# Reading an antibody interface with a Rhizobium AsnC family regulator

The starting design is an antibody Fv modelled against an AsnC family transcriptional regulator from Rhizobium, possibly just one domain of it.

Target sequence: MHPIFVQLQCAPGKTYEVADAVYQTELVSELYSTSGEYDLMLKVYIQEGQDIGKFINDNIANIPGIVRSLTTLTFKAF

Starting design: VH: QVQLVESGGGVVQPGRSLRLSCASSGFTLSDYNIHWVRQPPGKGLEWVAFIPYDGGKSYYSDSVKGRFTISRDNSKNTVYLQMNSLRAEDTALYYCARAARKEGTSVFYDYWGQGTLVTVSS VL: EIVLTQSPSSLSASVQDRVTITCRASQVVLSFLAWFQQKPGKAPKLLIYAADNLQSGVPSRFRGSGSGTDFTLTISSLQPEDFATYYCQQSLYPPRTFGGGTKVDIK

Residues are numbered sequentially along each chain, without an antibody numbering scheme. All structures and outcomes here are computed, and none has been tested experimentally.

Heavy-chain N33, H35, F50 and V107 join light-chain R96 around E26, in a target loop. Heavy-chain CDR-H2 reaches the target's helical residues D20, Q24, D58 and N59, while light-chain CDR-L1 and CDR-L3 cover target M1, Y45, I46 and Q47. Each variant is compared with the reference, the best design so far.

## 1. Heavy-chain Y53E/Y59K, light-chain R96P

True or false: with these swaps, the binder no longer binds the target as well as the reference.

Prediction: True, it binds less well, and has no reliable pose. In the reference, heavy-chain Y53 hydrogen-bonds to target D20, heavy-chain Y59 rests on target L27, and light-chain R96 forms a salt bridge with target E26. Glutamate may repel D20, and proline cannot replace the bridge.

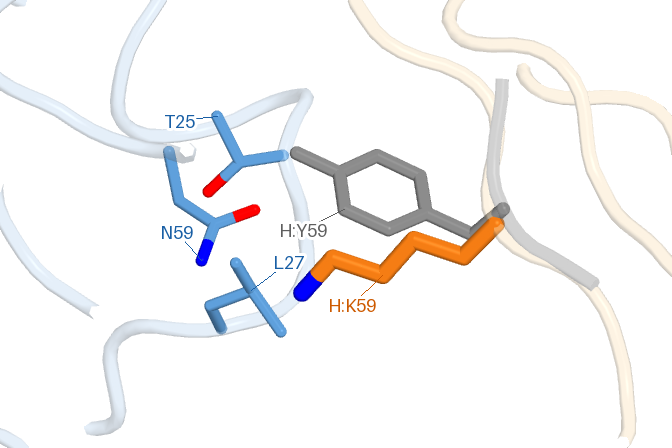
Heavy-chain Y59K is overlaid on the earlier pose near target T25, L27 and N59, with the old side chain gray, the new one orange and target residues blue. Each close-up shows one of several predicted models, with close polar atoms joined by dashes; the discussion ignores those that don't recur across predictions.

## 2. Heavy-chain Y59H/R101K

How does Y59H/R101K compare with the reference in affinity?

Prediction: It falls short, with no dependable placement. Y59 hydrogen-bonds to target N59, and R101, in CDR-H3, lies against target Y23. Both replacements are shorter and may not reach these partners.

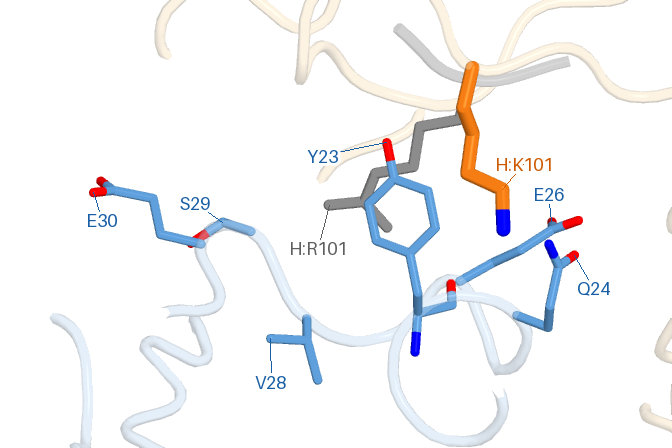
Heavy-chain R101K is overlaid on the earlier pose near target Y23, Q24, E26 and V28.

## 3. Heavy-chain N33G/V107L

Does N33G/V107L reduce affinity for the target?

Prediction: Yes, affinity seems to decrease, and the pose is uncertain. N33, in CDR-H1, hydrogen-bonds to target E26 and the Q24 backbone, while V107 touches E26. Glycine has no side chain to make those bonds, and leucine may crowd the site.

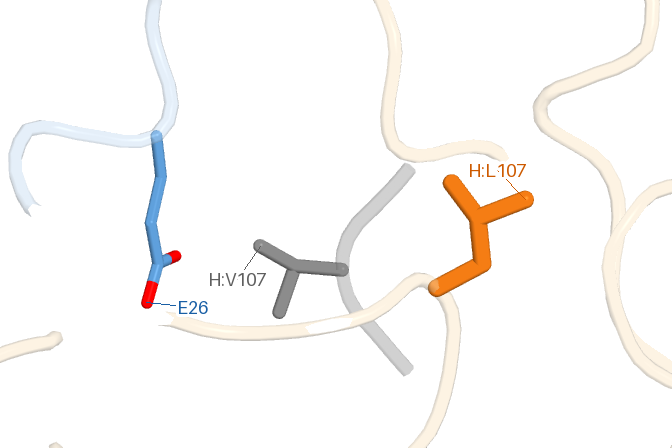
Heavy-chain V107L is overlaid on the earlier pose beside target E26.

## 4. Heavy-chain F50R/Y59S, light-chain L92M

What's the binding outcome of these swaps?

Prediction: A reduction, without a trustworthy pose. Heavy-chain F50 and Y59 lie against target E26 and L27, and light-chain L92 against target Y45. Losing two aromatic rings plausibly costs more than an arginine near E26 can repay.

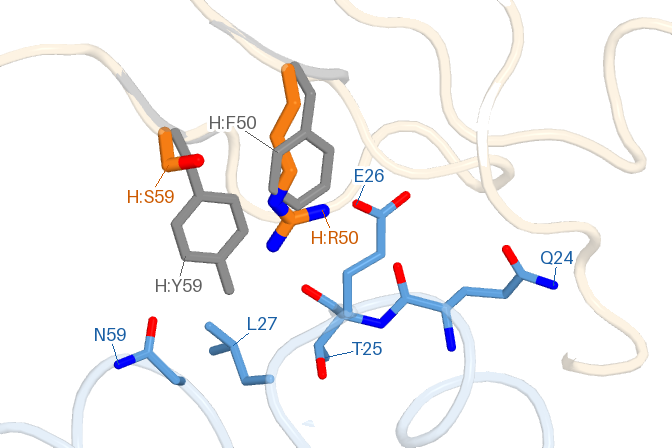
Heavy-chain F50R/Y59S is overlaid on the earlier pose near target Q24 through L27 and N59.

## 5. Heavy-chain F50D/R101L, light-chain V28K

How do these swaps affect recognition of the target?

Prediction: Recognition suffers, and no clear pose emerges. The original residues touch target E26, Y23 and M1, respectively. Aspartate beside E26 would pair like charges, and lysine seems a poor partner for the nonpolar M1.

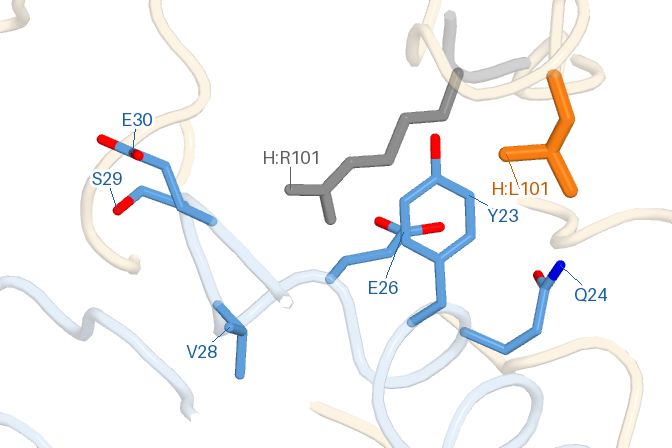
Heavy-chain R101L is overlaid on the earlier pose near target Y23, Q24, E26 and V28.

## 6. Heavy-chain N33T, light-chain Y93W/P95V

True or false: these swaps leave the binder weaker than the reference.

Prediction: True, and its placement is unresolved. Threonine may miss the bonds heavy-chain N33 makes to target Q24 and E26. Tryptophan may be too bulky where light-chain Y93 fits against target M1, Y45, I46 and Q47. Light-chain P95 has no steady contact but could shape CDR-L3.

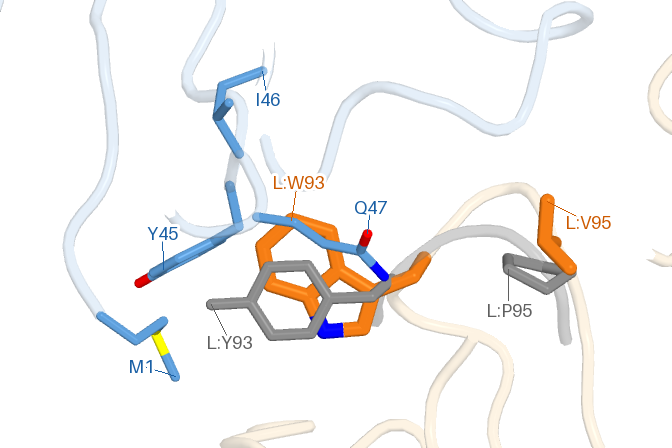
Light-chain Y93W/P95V is overlaid on the earlier pose near target M1, Y45, I46 and Q47.

## 7. Heavy-chain D54S/S106M, light-chain Y93F

How does this variant's affinity compare with the reference's?

Prediction: It far outperforms the reference and replaces it. Heavy-chain D54 had no steady contact, whereas serine hydrogen-bonds to target Q24 through both backbone and side chain. Removing a negative charge near target D20 may also help. Light-chain F93 keeps all four of the tyrosine's partners, heavy-chain position 106 still makes no lasting contact, and heavy-chain Y53 gains target Y23. No single swap can take the credit.

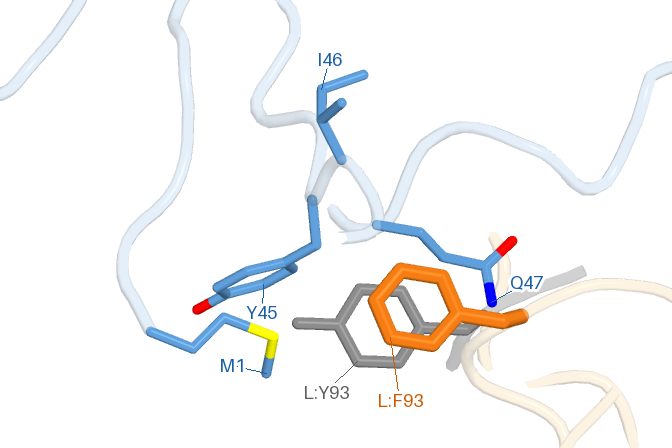
Light-chain Y93F is shown with target M1, Y45, I46 and Q47.

## 8. Heavy-chain A100H, light-chain R96N

Do these swaps reduce affinity?

Prediction: Yes, it seems to drop sharply, leaving no reliable pose. Asparagine lacks the charge and reach with which light-chain R96 holds both the side chain and backbone of target E26. Heavy-chain A100 has no steady contact, though histidine might disturb CDR-H3.

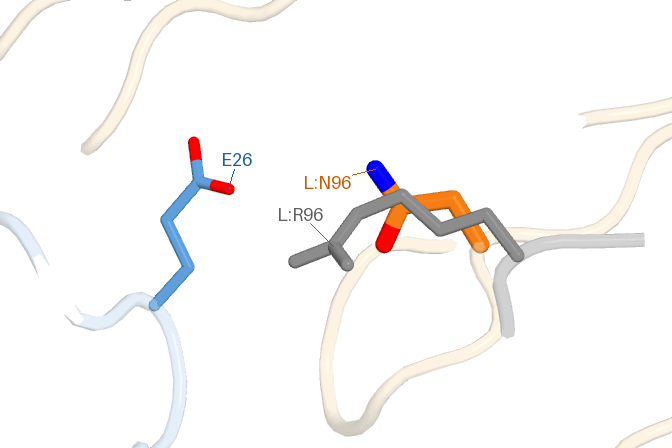
Light-chain R96N is shown with target E26.

## 9. Heavy-chain P52L/G104N, light-chain F93Y

What happens to binding with these swaps?

Prediction: A large reduction, with a shifted pose. Heavy-chain P52 sat against target Q24, which leucine only grazes, and heavy-chain Y53 loses target D20 and Y23. New bonds form, including heavy-chain N104 to the target Y23 backbone and light-chain Y93 to target Q50, but apparently do not make up for the displaced CDR-H2.

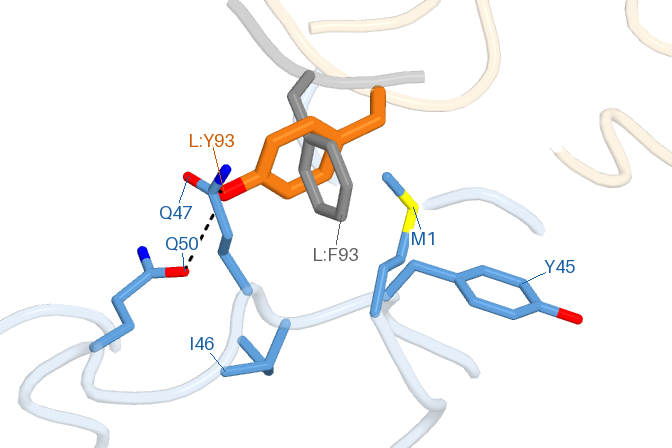
Light-chain F93Y is shown with target M1, Y45, I46, Q47 and Q50.

## 10. Heavy-chain V107P/F108Y

What does V107P/F108Y do to recognition?

Prediction: Recognition improves, and this becomes the reference. Proline touches target E26 as valine did, and neither ring at 108 makes steady contact. Heavy-chain M106 now settles on target L27 and S29, although heavy-chain Y53 leaves target Y23. Proline may hold CDR-H3 in a shape that presents the methionine.

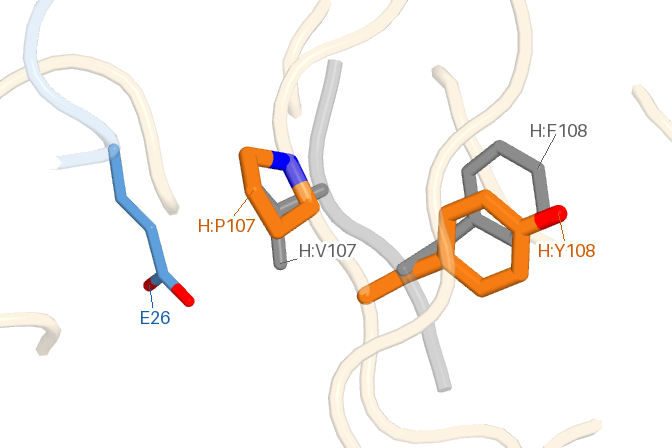
Heavy-chain V107P/F108Y is shown with target E26.

## 11. Heavy-chain F50W, light-chain F93Y

True or false: with these swaps, the binder no longer matches the reference.

Prediction: True, it binds far less well, and the pose moves. Heavy-chain position 50 goes from touching target T25 and E26 to touching Y23, Q24 and E26. Light-chain Y93 loses the patch phenylalanine covered, and light-chain V28 and L30 leave target M1. The larger tryptophan may push the binder out of position, though the added hydroxyl could contribute.

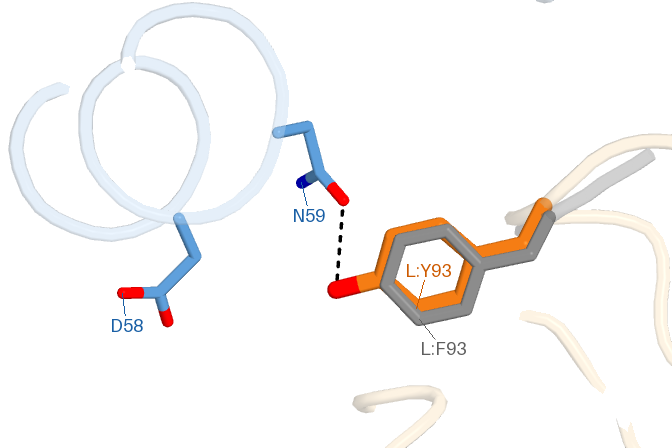
Light-chain F93Y is shown near target D58 and N59, with the old binder overlaid on the new pose.

## 12. Heavy-chain F50Y/P107N

Where does F50Y/P107N stand against the reference in affinity?

Prediction: It matches closely, and the reference stays. Y50 keeps its contacts with target T25 and E26 and adds a bond to the T25 backbone. N107 still touches E26 and bonds to target Y23. Heavy-chain R101, however, loses its bonds to the target Y23 and V28 backbone, so gains and losses may cancel.

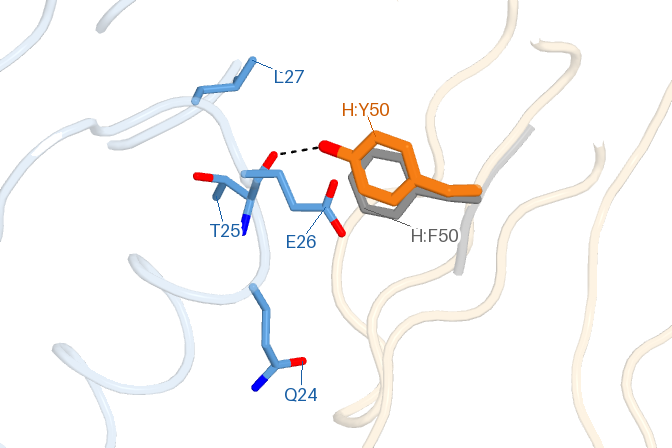
Heavy-chain F50Y is shown with target Q24, T25, E26 and L27.

## 13. Heavy-chain Y59M, light-chain R96L

Does this pair of swaps lower affinity?

Prediction: Yes, it seems to. Heavy-chain Y59 touched target T25 and light-chain R96 paired with target E26, but neither replacement keeps a steady contact. Heavy-chain K57 also loses the target D58 backbone. Leucine offers nothing to balance the glutamate's charge, a likely cost.

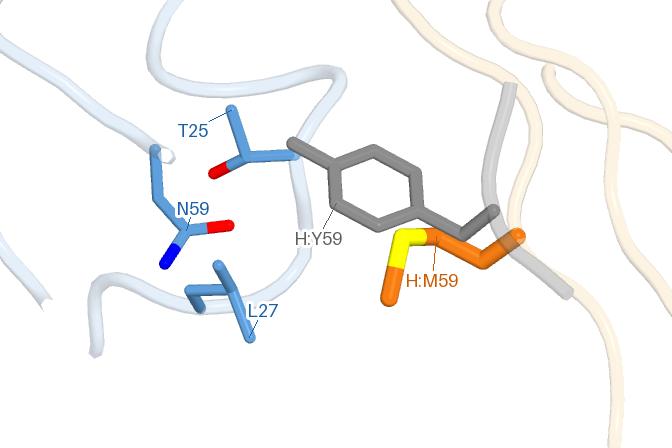
Heavy-chain Y59M is shown with target T25, L27 and N59.

## 14. Heavy-chain N33S/S54R, light-chain P94L

What's the outcome for binding here?

Prediction: A reduction. Heavy-chain S33 still bonds to target E26 but lacks asparagine's bond to the Q24 backbone. Heavy-chain R54 gains a salt bridge with target D20 while giving up serine's side-chain bond to Q24, and heavy-chain Y53 loses its backbone bond there too. Light-chain L94 touches target L27 as proline did. The looser hold on Q24 may be the cause.

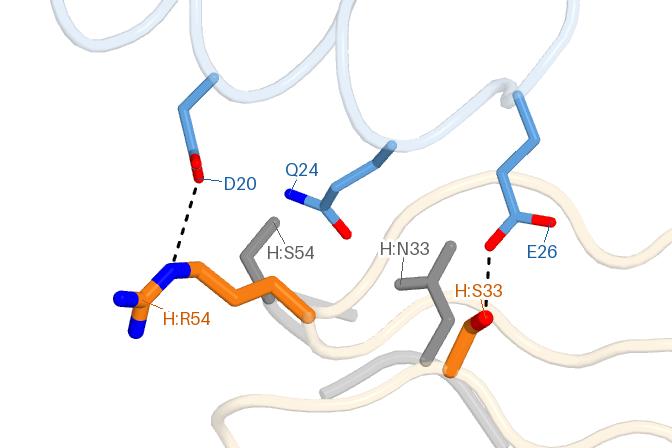
Heavy-chain N33S/S54R is shown with target D20, Q24 and E26.

## 15. Heavy-chain F50W, light-chain P94N/R96L

How is recognition affected by these swaps?

Prediction: It suffers greatly, with no credible pose. Tryptophan enlarges the ring beside target T25 and E26, asparagine puts a polar group against target L27, and leucine removes the E26 salt bridge. Any of these could contribute.

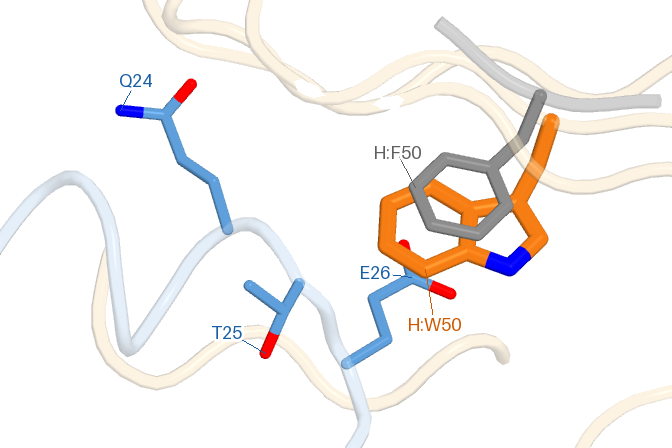
Heavy-chain F50W is overlaid on the earlier pose near target Q24, T25 and E26.

## 16. Heavy-chain A100V, light-chain P94L

True or false: these swaps weaken binding relative to the reference.

Prediction: False; it binds better and becomes the reference. Light-chain L94 keeps target L27, and heavy-chain V100, like alanine, has no steady contact. Heavy-chain K57 and Y59 gain bonds to target N59, and Y59 also meets L27, while heavy-chain R101 loses a bond to the target Y23 backbone. The benefit may be indirect. Since P94L also appears in variant 14, it does not guarantee a gain.

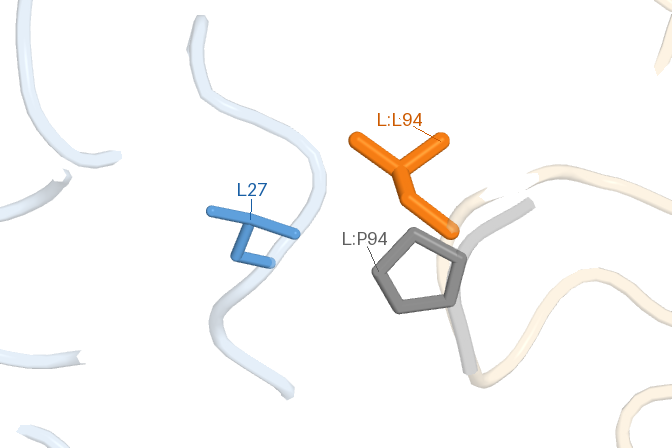
Light-chain P94L is shown with target L27.

## What this target wants

The best design is variant 16, carrying heavy-chain D54S/A100V/S106M/V107P/F108Y and light-chain Y93F/P94L. It is predicted to bind far better than the start, with a confidently modelled interface.

Final design: VH: QVQLVESGGGVVQPGRSLRLSCASSGFTLSDYNIHWVRQPPGKGLEWVAFIPYSGGKSYYSDSVKGRFTISRDNSKNTVYLQMNSLRAEDTALYYCARAVRKEGTMPYYDYWGQGTLVTVSS VL: EIVLTQSPSSLSASVQDRVTITCRASQVVLSFLAWFQQKPGKAPKLLIYAADNLQSGVPSRFRGSGSGTDFTLTISSLQPEDFATYYCQQSLFLPRTFGGGTKVDIK

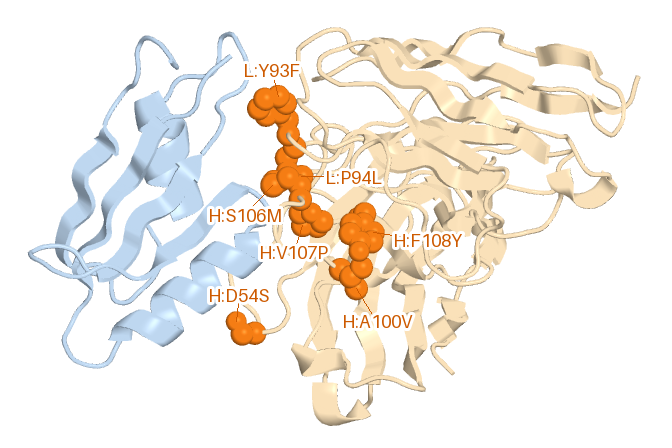
The final complex shows the target in pale blue, the binder in pale orange and the side chains that differ from the start as orange spheres.

Because swaps always come in groups, each preference is an inference. The predictions favor surrounding target E26 with a positive light-chain R96 and hydrogen-bonding heavy-chain N33 and H35, beside phenylalanine, or possibly tyrosine, at heavy-chain 50. Along the target helix bearing D20, Y23 and Q24, they favor heavy-chain P52, Y53, a small polar S54 and a long R101.

Target L27 suits nonpolar neighbors such as light-chain L94 and heavy-chain M106, perhaps positioned by P107. Heavy-chain Y59 offers a ring to L27 and a hydroxyl to target N59. The target's M1, Y45, I46 and Q47 patch suits light-chain F93, flanked by light-chain V28, L30 and L92.

The predictions argue against replacing light-chain R96 or heavy-chain N33, Y59 or R101, against tryptophan or a charge at heavy-chain 50, and against acidic side chains near target D20 and E26. They also disfavor adding a hydrogen bond or salt bridge at the expense of the existing hold on Q24.